# Substitutions in a minibinder against a TfoX/Sxy family regulator

The target is a transcriptional regulator of competence genes (TfoX/Sxy family) from Paracoccaceae, possibly a single domain of it.

Target sequence: MATRPETADFLLECLDGAGVEIRLRRMFGEYCVYADDKVAALLCDDALFVKPVPEARAYLGSVTEAPPYDGAKPHFRLDPDTWEDRDRLGGLMRLLAQVLPAPKPRKPRTAKTRPQRTASSGPGGKPRRSR

Starting binder: GESEEERTERRAKELEEIFEKFVKELREAGYSEEQIEQIASMFPYHNEPGAKEAMKKKVAKMSDKEFEENKENMKEMFKEQ

Predicted structure:
């Protein structure tokens, strides 16, 4: 079970210009999908699994529900052939970015000055794995 | 040395401990159990039957390098929350 990098690239292509910042983080052969700063979905087994919030169900209407992996909570499953409706997919991701709660931060983030600077919290100083 | 089964169990336990530390930190920061559930929904350890076994299957096939990279990515995701 895994998601191919080509599938992840296709998702990003389908969401290009969607009006929300999409970012992928690869983990354990799958991907976490962020809409702005919020985890909105997983890419698992080459399919998109969207958080099962009521607003997303109202937006999607009839949608397959399935766990993204064994033991996981069921999510709304969207297969890659459905991503070609870019207006629908982009609208969904914008909706998720708007309605999903941000985690309660230990320190405020500087959302207003978004560019390259990470002047959010106090000193980090932690070693980080280089890319 | 360590058997393949022992390595898989150790890897699964390492991820479980990372997840539990994350949940503990959220509680200490004042998050409700409901908020924690929403934040952690992409990593449903200990609240869903079979979640531990599913994770064992994923990590059993990884090289040491792959496992360490994925472990670090998980930690980085949690720091962003």
């Amino acid at each position: 079970m895994a998601t191919r990098p080509e599938t992840a690239d296709f998702l990003l292509e389908c969401l290009d210009g969607a009006g929300v910042e999409i970012r992928l983080r690869r983990m354990f052969g799958e991907y976490c999908v962020y809409a702005d700063d919020k985890v909105a979905a997983l890419l698992c087994d080459d399919a998109l699994f969207v958080k099962p919030v009521p607003e997303a169900r109202a937006y999607l209407g009839s949608v397959t529900e399935a766990p993204p992996y064994d033991g996981a909570k069921p999510h709304f499953r969207l297969d890659p052939d459905t991503w070609e409706d870019r207006d629908r997919l982009g609208g969904l991701m914008r909706l998720l970015a708007q309605v999903l709660p941000a985690p309660k931060p230990r320190k405020p983030r500087t959302a207003k000055t978004r560019p390259q600077r990470t002047a959010s919290s106090g000193p980090g100083g932690k070693p980080r794995r280089s890319r | 040395g360590e058997s393949e089964e022992e390595r898989t169990e150790r890897r699964a336990k390492e991820l479980e401990e990372i997840f539990e530390k994350f949940v503990k930190e959220l509680r200490e920061a004042g998050y409700s159990e409901e908020q924690i559930e929403q934040i952690a929904s992409m990593f449903p350890y200990h609240n869903e039957p079979g979640a531990k076994e599913a994770m064992k299957k994923k990590v059993a096939k990884m090289s040491d390098k792959e496992f360490e990279e994925n472990k670090e990515n998980m930690k980085e995701m949690f720091k962003e929350q």

All structures and effects are computed, with outcomes judged by scoring the predicted interface rather than by experiment.

1. Alanine in place of binder Met42, in helix 2, is far superior by the score and becomes the template. Methionine lies against target Val39, Ala41, Leu42 and Lys51, whereas alanine meets only Cys32. The binder shifts, bringing its Glu34, Gln35 and Gln38 against target Pro101, Lys104 and Lys38, respectively. The smaller side chain probably lets the helix settle more favorably.

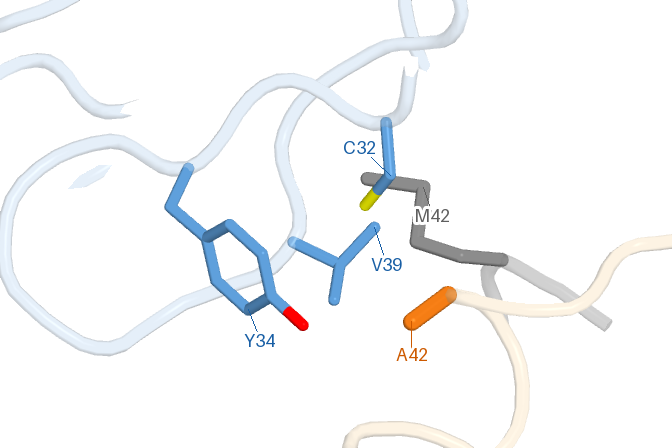
Ala42 (new, orange) and Met42 (old, gray) near target Cys32, Tyr34 and Val39 (blue), with the old binder laid onto the new pose. These views use one predicted model apiece and draw its polar contacts as dashes; only those that persist from model to model count as bonds in the text.

2. A candidate with valine in place of Leu15, proline in place of Gly30, asparagine in place of Gln38 and threonine in place of Gln81 is far inferior by the score. Binder position 38 loses its hydrogen bonds to target Val39 and Lys51. Val15 still meets target Phe28, while Pro30 and Thr81 only graze the target. No single substitution can be blamed.

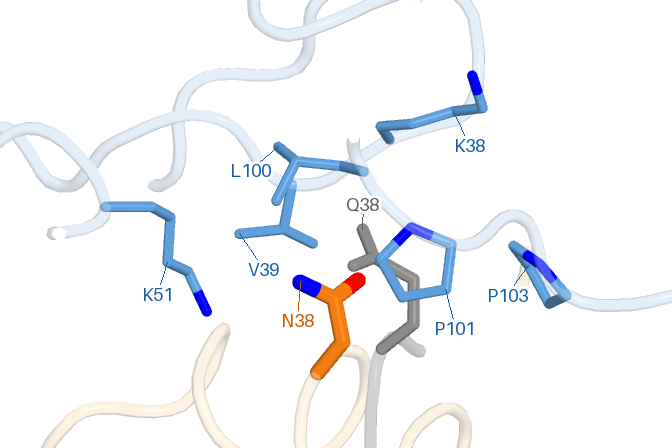
Asparagine in place of Gln38, near target Val39, Lys51 and Pro101.

3. Threonine in place of Asn70, in helix 4, scores as far inferior. Both residues rest against target Phe28, but only asparagine hydrogen-bonds to its backbone. The shorter, branched threonine probably cannot reach that partner.

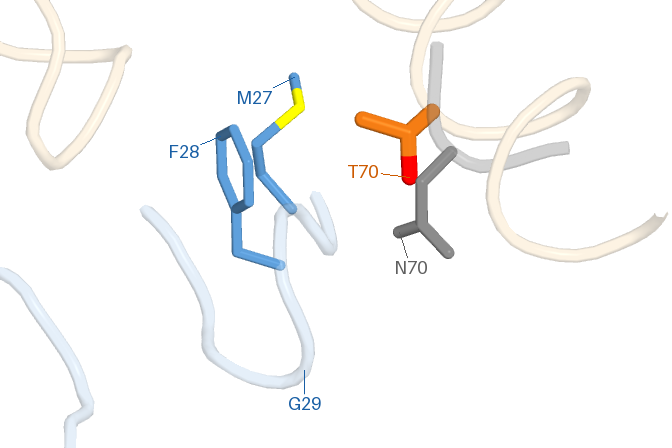
Threonine in place of Asn70, near target Phe28.

4. Asparagine in place of Gln38, now alone, is superior by the score and is carried forward. It gives up target Lys38 and Lys51, keeps the hydrogen bond to the Val39 backbone, and lies against Val39 and Pro101. Binder Gln35 gains a bond to the target Ala102 backbone. The shorter amide seems to fit better, so candidate 2 probably suffers from its other substitutions or their combination.

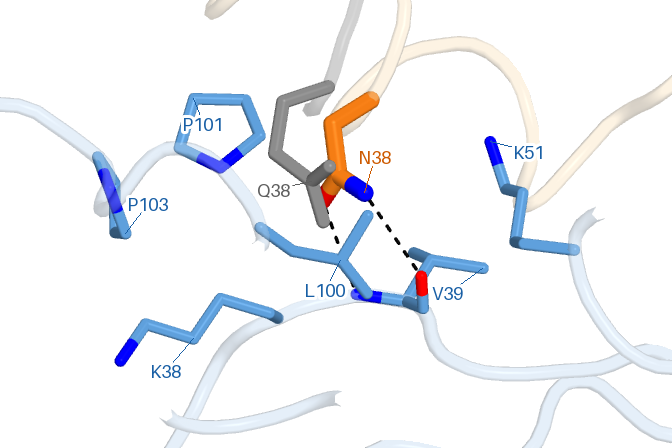
Asparagine in place of Gln38, near target Lys38, Val39, Lys51 and Pro101.

5. With isoleucine in place of Leu15, lysine in place of Ala29, glutamine in place of Gly30 and arginine in place of Asn73, the binder is inferior by the score. Asn73 hydrogen-bonds to target Arg25 and the Arg26 backbone; arginine loses these bonds and brings positive charge near Arg26. This is a plausible cause, though not isolated, since the other substitutions alter few contacts.

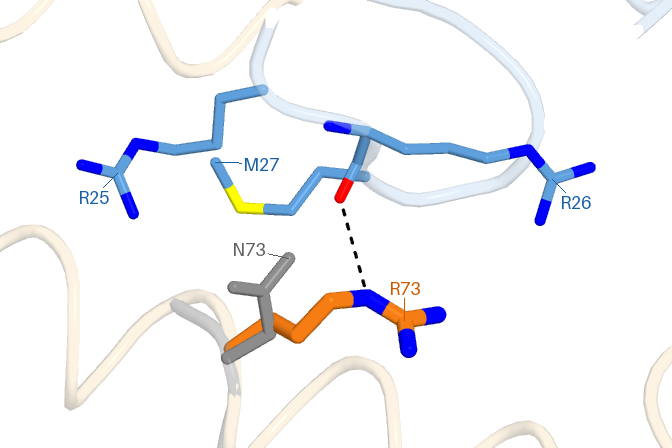
Arginine in place of Asn73, near target Arg25 and Arg26.

6. Arginine in place of Gln35, in helix 2, gives an inferior score. It trades the hydrogen bond to the target Ala102 backbone for one to the Asp37 backbone and lies along Pro101 to Pro103. Binder Pro44, Ala54 and Lys58 each lose a contact, suggesting that the long side chain unsettles the wider fit.

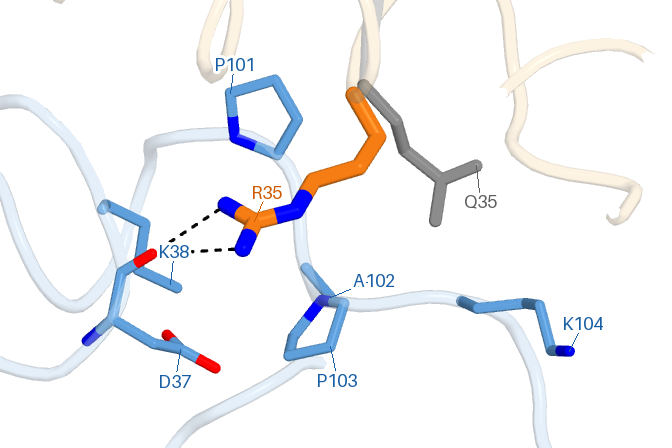
Arginine in place of Gln35, near target Asp37 and Pro101 to Pro103.

7. Tryptophan in place of Ala54, valine in place of Met62, and lysine in place of both Asn73 and Met77 are together far inferior by the score. Trp54 adds contact with target Glu30, but Val62 no longer reaches Phe28 and Lys73 loses the bonds to Arg25. Lys77 bonds to target Tyr34 while approaching the like-charged Arg23. Lost packing and repulsion may both contribute.

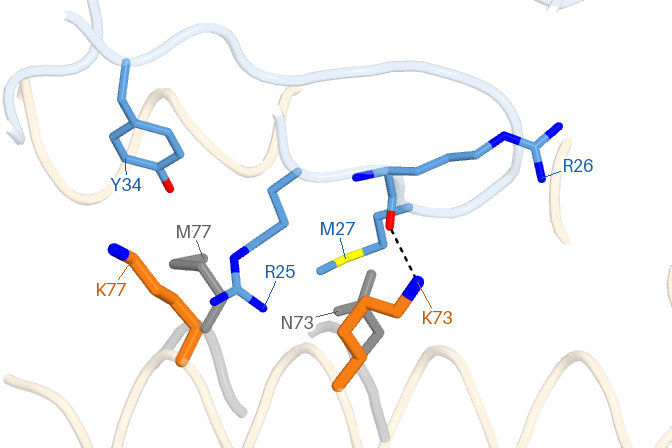
Lysines in place of Asn73 and Met77, near target Arg25, Arg26 and Tyr34.

8. Combining leucine in place of Ile39, phenylalanine in place of Tyr45, arginine in place of Lys58 and methionine in place of Val59 gives a far inferior score. Leu39 loses target Pro103, and Met59 loses Phe28. Phe45 stays on target Tyr69, and Arg58 keeps the Glu30 salt bridge while adding contact with Phe28. The nonpolar losses may outweigh the gains.

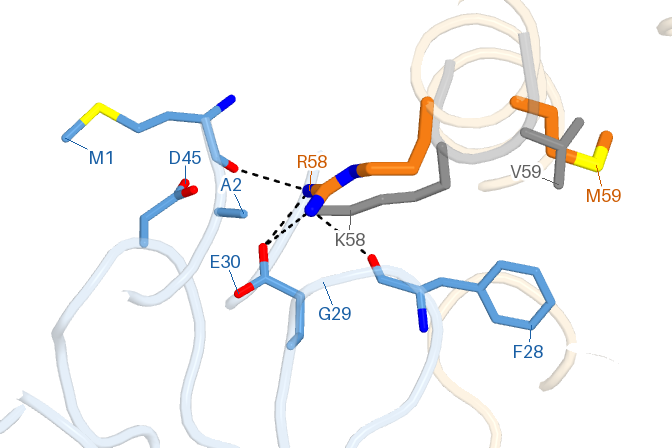
Arginine in place of Lys58 and methionine in place of Val59, near target Phe28 and Glu30.

9. Aspartate in place of Glu48, in the loop after helix 2, is about equal by the score, and the template stands. Both acids touch target Ala72. Aspartate adds hydrogen bonds to Tyr69 and the Lys73 backbone without evident benefit, perhaps because they merely replace bonds to water.

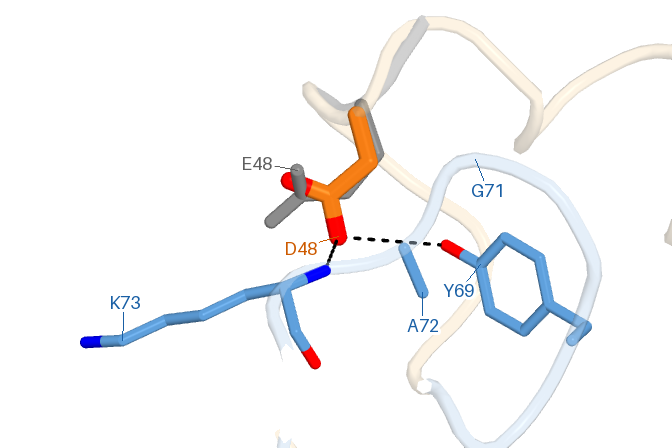
Aspartate in place of Glu48, near target Tyr69, Ala72 and Lys73.

10. The score is inferior with alanine in place of Val59, in helix 3. Valine touches target Phe28, which alanine appears too short to reach. Binder Phe43 also leaves that ring as the neighboring loop rearranges its contacts.

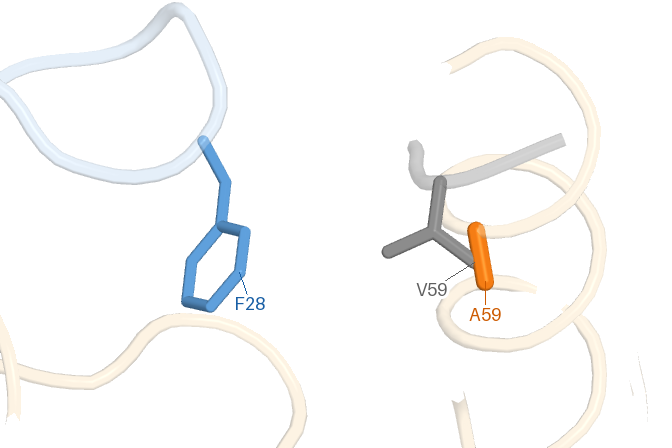
Alanine in place of Val59, near target Phe28.

11. Leucine in place of Tyr31, histidine in place of Gln35, isoleucine in place of Asn70 and arginine in place of Glu80 make a far inferior candidate by the score. Leu31 loses target Pro103, while His35 and Ile70 lose hydrogen bonds to the backbones of target Ala102 and Phe28. Reversing the charge at binder position 80 removes the salt bridge to target Arg25. Any of these losses could matter.

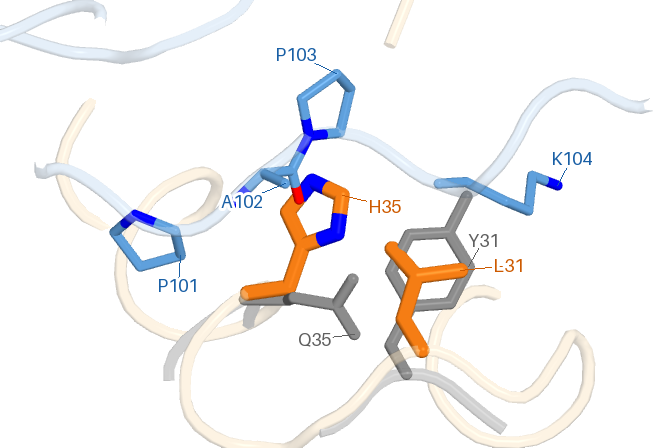
Leucine in place of Tyr31 and histidine in place of Gln35, near target Ala102, Pro103 and Lys104.

12. A candidate carrying valine in place of Ala12, glutamate in place of Ala42, phenylalanine in place of His46 and methionine in place of Asn47 is far inferior by the score. Glu42 leaves target Cys32 for Tyr34 and Val39, while the other three make little or no contact. The binder shifts, and its Gln35 and Asn38 lose their bonds to the target backbone. Renewed bulk at position 42 is a likely cause, consistent with candidate 1.

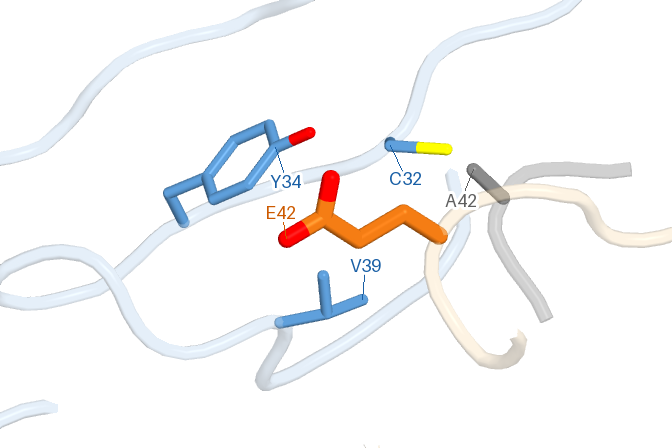
Glutamate in place of Ala42, near target Cys32, Tyr34 and Val39.

13. Leucine in place of Asn70 proves inferior by the score. It touches target Met27 as well as Phe28 but, like threonine and isoleucine, makes no hydrogen bond to the Phe28 backbone. Extra nonpolar contact apparently cannot replace that bond.

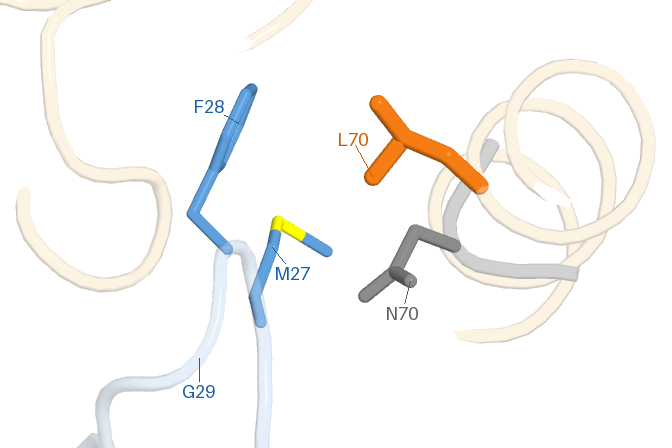
Leucine in place of Asn70, near target Met27 and Phe28.

14. Lysine in place of Glu76, in helix 4, scores as inferior. Glutamate only brushes target Arg25, and lysine has no stable contact. Binder Asn73 also loses a bond to Arg25. The direct contacts explain little, although positive charge may be unfavorable beside this arginine.

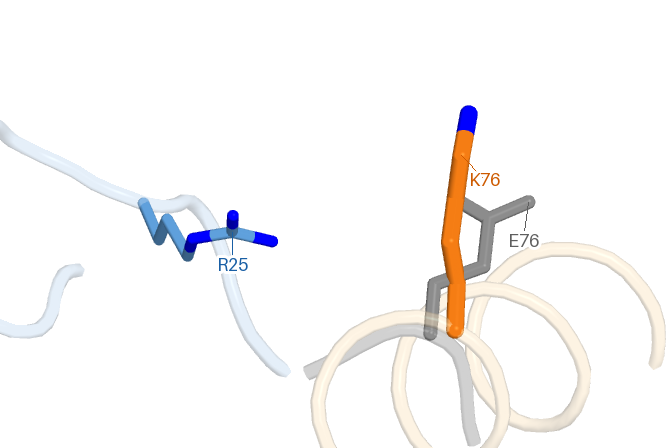
Lysine in place of Glu76, near target Arg25.

15. Leucine in place of Ala51, in the loop before helix 3, is far inferior by the score. It keeps target Tyr69 and adds Gly71 and Ala72, while binder Pro44 loses target Leu42. Despite the added contacts, the larger residue may hold the loop away from the target.

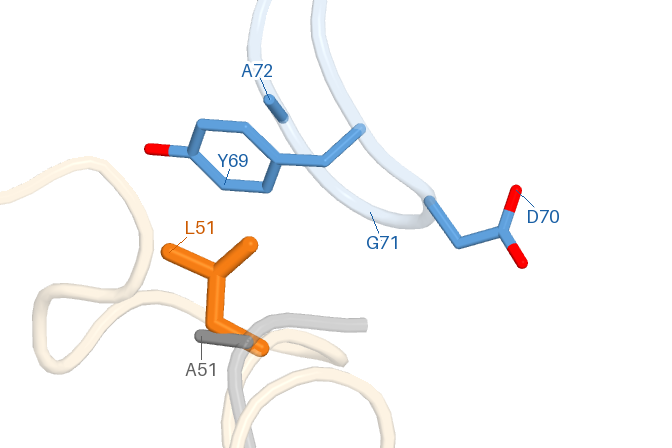
Leucine in place of Ala51, near target Tyr69, Gly71 and Ala72.

16. Methionine in place of Pro44, leucine in place of His46, aspartate in place of Glu48 and arginine in place of Lys79 are jointly superior by the score and form the new template. Met44 retains proline's contacts with target Leu42 and Tyr69 and extends to Met27, Glu30, Tyr31 and Cys32. Leu46 reaches target Phe28, Asp48 bonds to Tyr69, and Arg79 has no stable contact. Since Asp48 alone is neutral, broader nonpolar packing is the likely benefit, though no substitution is isolated as its source.

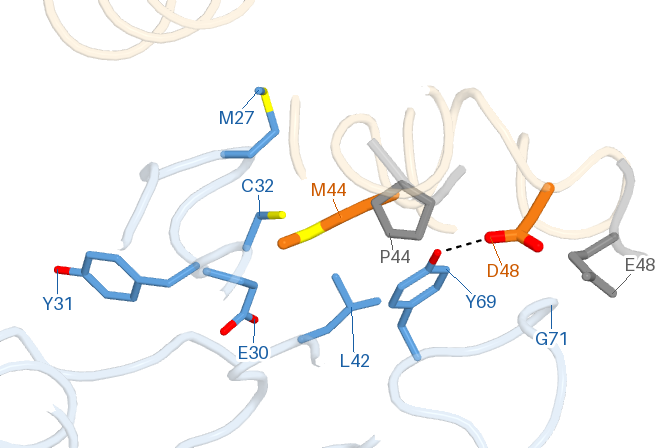
Methionine in place of Pro44 and aspartate in place of Glu48, near target Met27, Cys32, Leu42 and Tyr69.

17. Phenylalanine in place of Glu34, in helix 2, leaves the score essentially unchanged and is not retained. Glutamate rests on target Pro101, which the ring only skims. This position seems to contribute little.

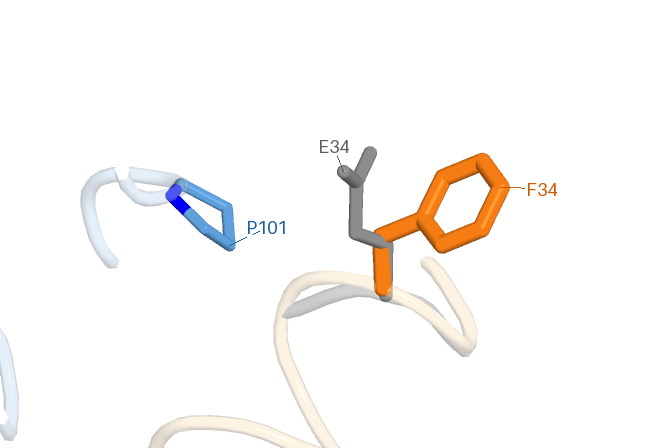
Phenylalanine in place of Glu34, near target Pro101.

18. Lysine in place of Ala51 gives a far inferior score. It keeps target Tyr69, loses Gly71 and forms a salt bridge with Asp70. However, the binder shifts, and its Gln35 and Asn38 lose their bonds to the target backbone. As with leucine, there appears to be too little room.

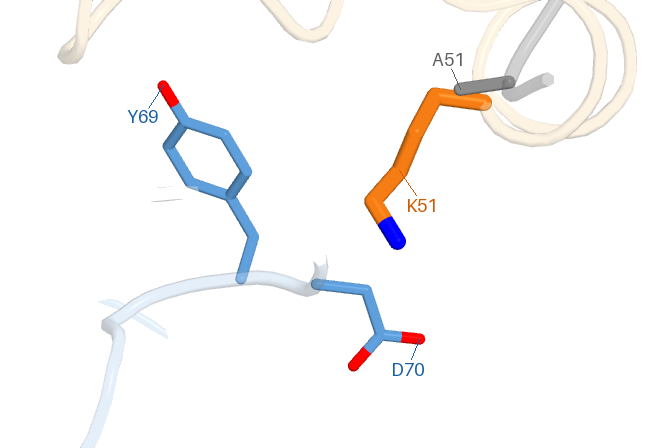
Lysine in place of Ala51, near target Tyr69 and Asp70, with the old binder laid onto the new pose.

19. Isoleucine in place of Asp48 is far inferior by the score. It touches target Tyr69, Gly71 and Ala72 but loses the hydrogen bond to Tyr69, and binder Met44 loses target Met27, Cys32 and Leu42. Glutamate serves about as well as aspartate without that bond in candidate 9, so the branched, nonpolar side chain may instead disturb the loop that positions Met44.

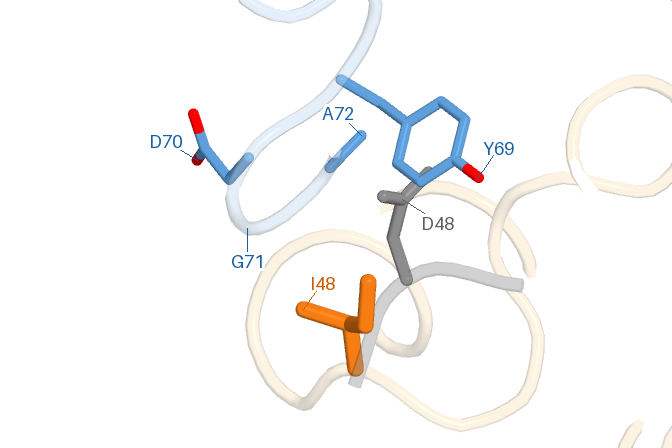
Isoleucine in place of Asp48, near target Tyr69, Gly71 and Ala72, with the old binder laid onto the new pose.

The best design is candidate 16, which is far superior to the starting binder by the score and has a confidently predicted interface. It carries the substitutions Asn38, Ala42, Met44, Leu46, Asp48 and Arg79.

Final binder: GESEEERTERRAKELEEIFEKFVKELREAGYSEEQIENIASAFMYLNDPGAKEAMKKKVAKMSDKEFEENKENMKEMFREQ

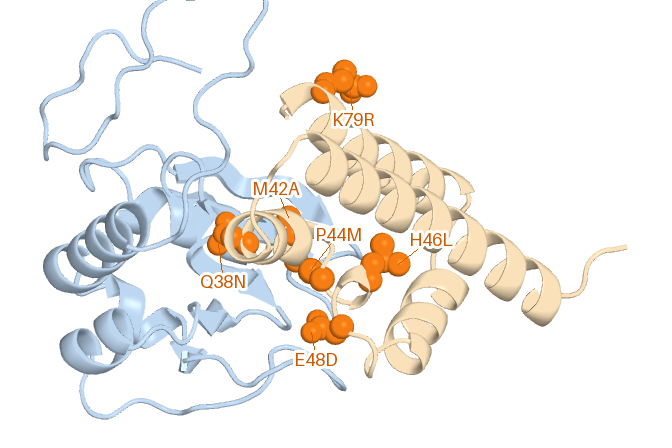
The final complex, with the target pale blue, the binder pale orange and side chains that differ from the start as orange spheres.

The predictions favor nonpolar cover over target Met27, Phe28, Cys32 and Tyr69. Binder Met44 spans much of this surface, while Leu15, Tyr45, Leu46, Met55 and Met62 surround Phe28. Binder Tyr31 and Ile39 cover target Pro103. Positions 42 and 51 do best with alanine, and every larger residue tried there scores lower, even when it adds contacts.

Around this core, the predictions favor amides that hydrogen-bond to the target backbone: binder Gln35 to Ala102, Asn38 to Val39, Asn70 to Phe28 and Asn73 to Arg26. Charges are best kept complementary, with binder Lys58 facing target Glu30 and binder Glu80 facing Arg23 and Arg25, and position 48 suits an acidic residue. The changes to avoid are bulk at binder positions 42 and 51, loss of the amide at 35 or 70, alanine at 59, isoleucine at 48 and, probably, positive charge on the face of helix 4 that meets the target's arginines.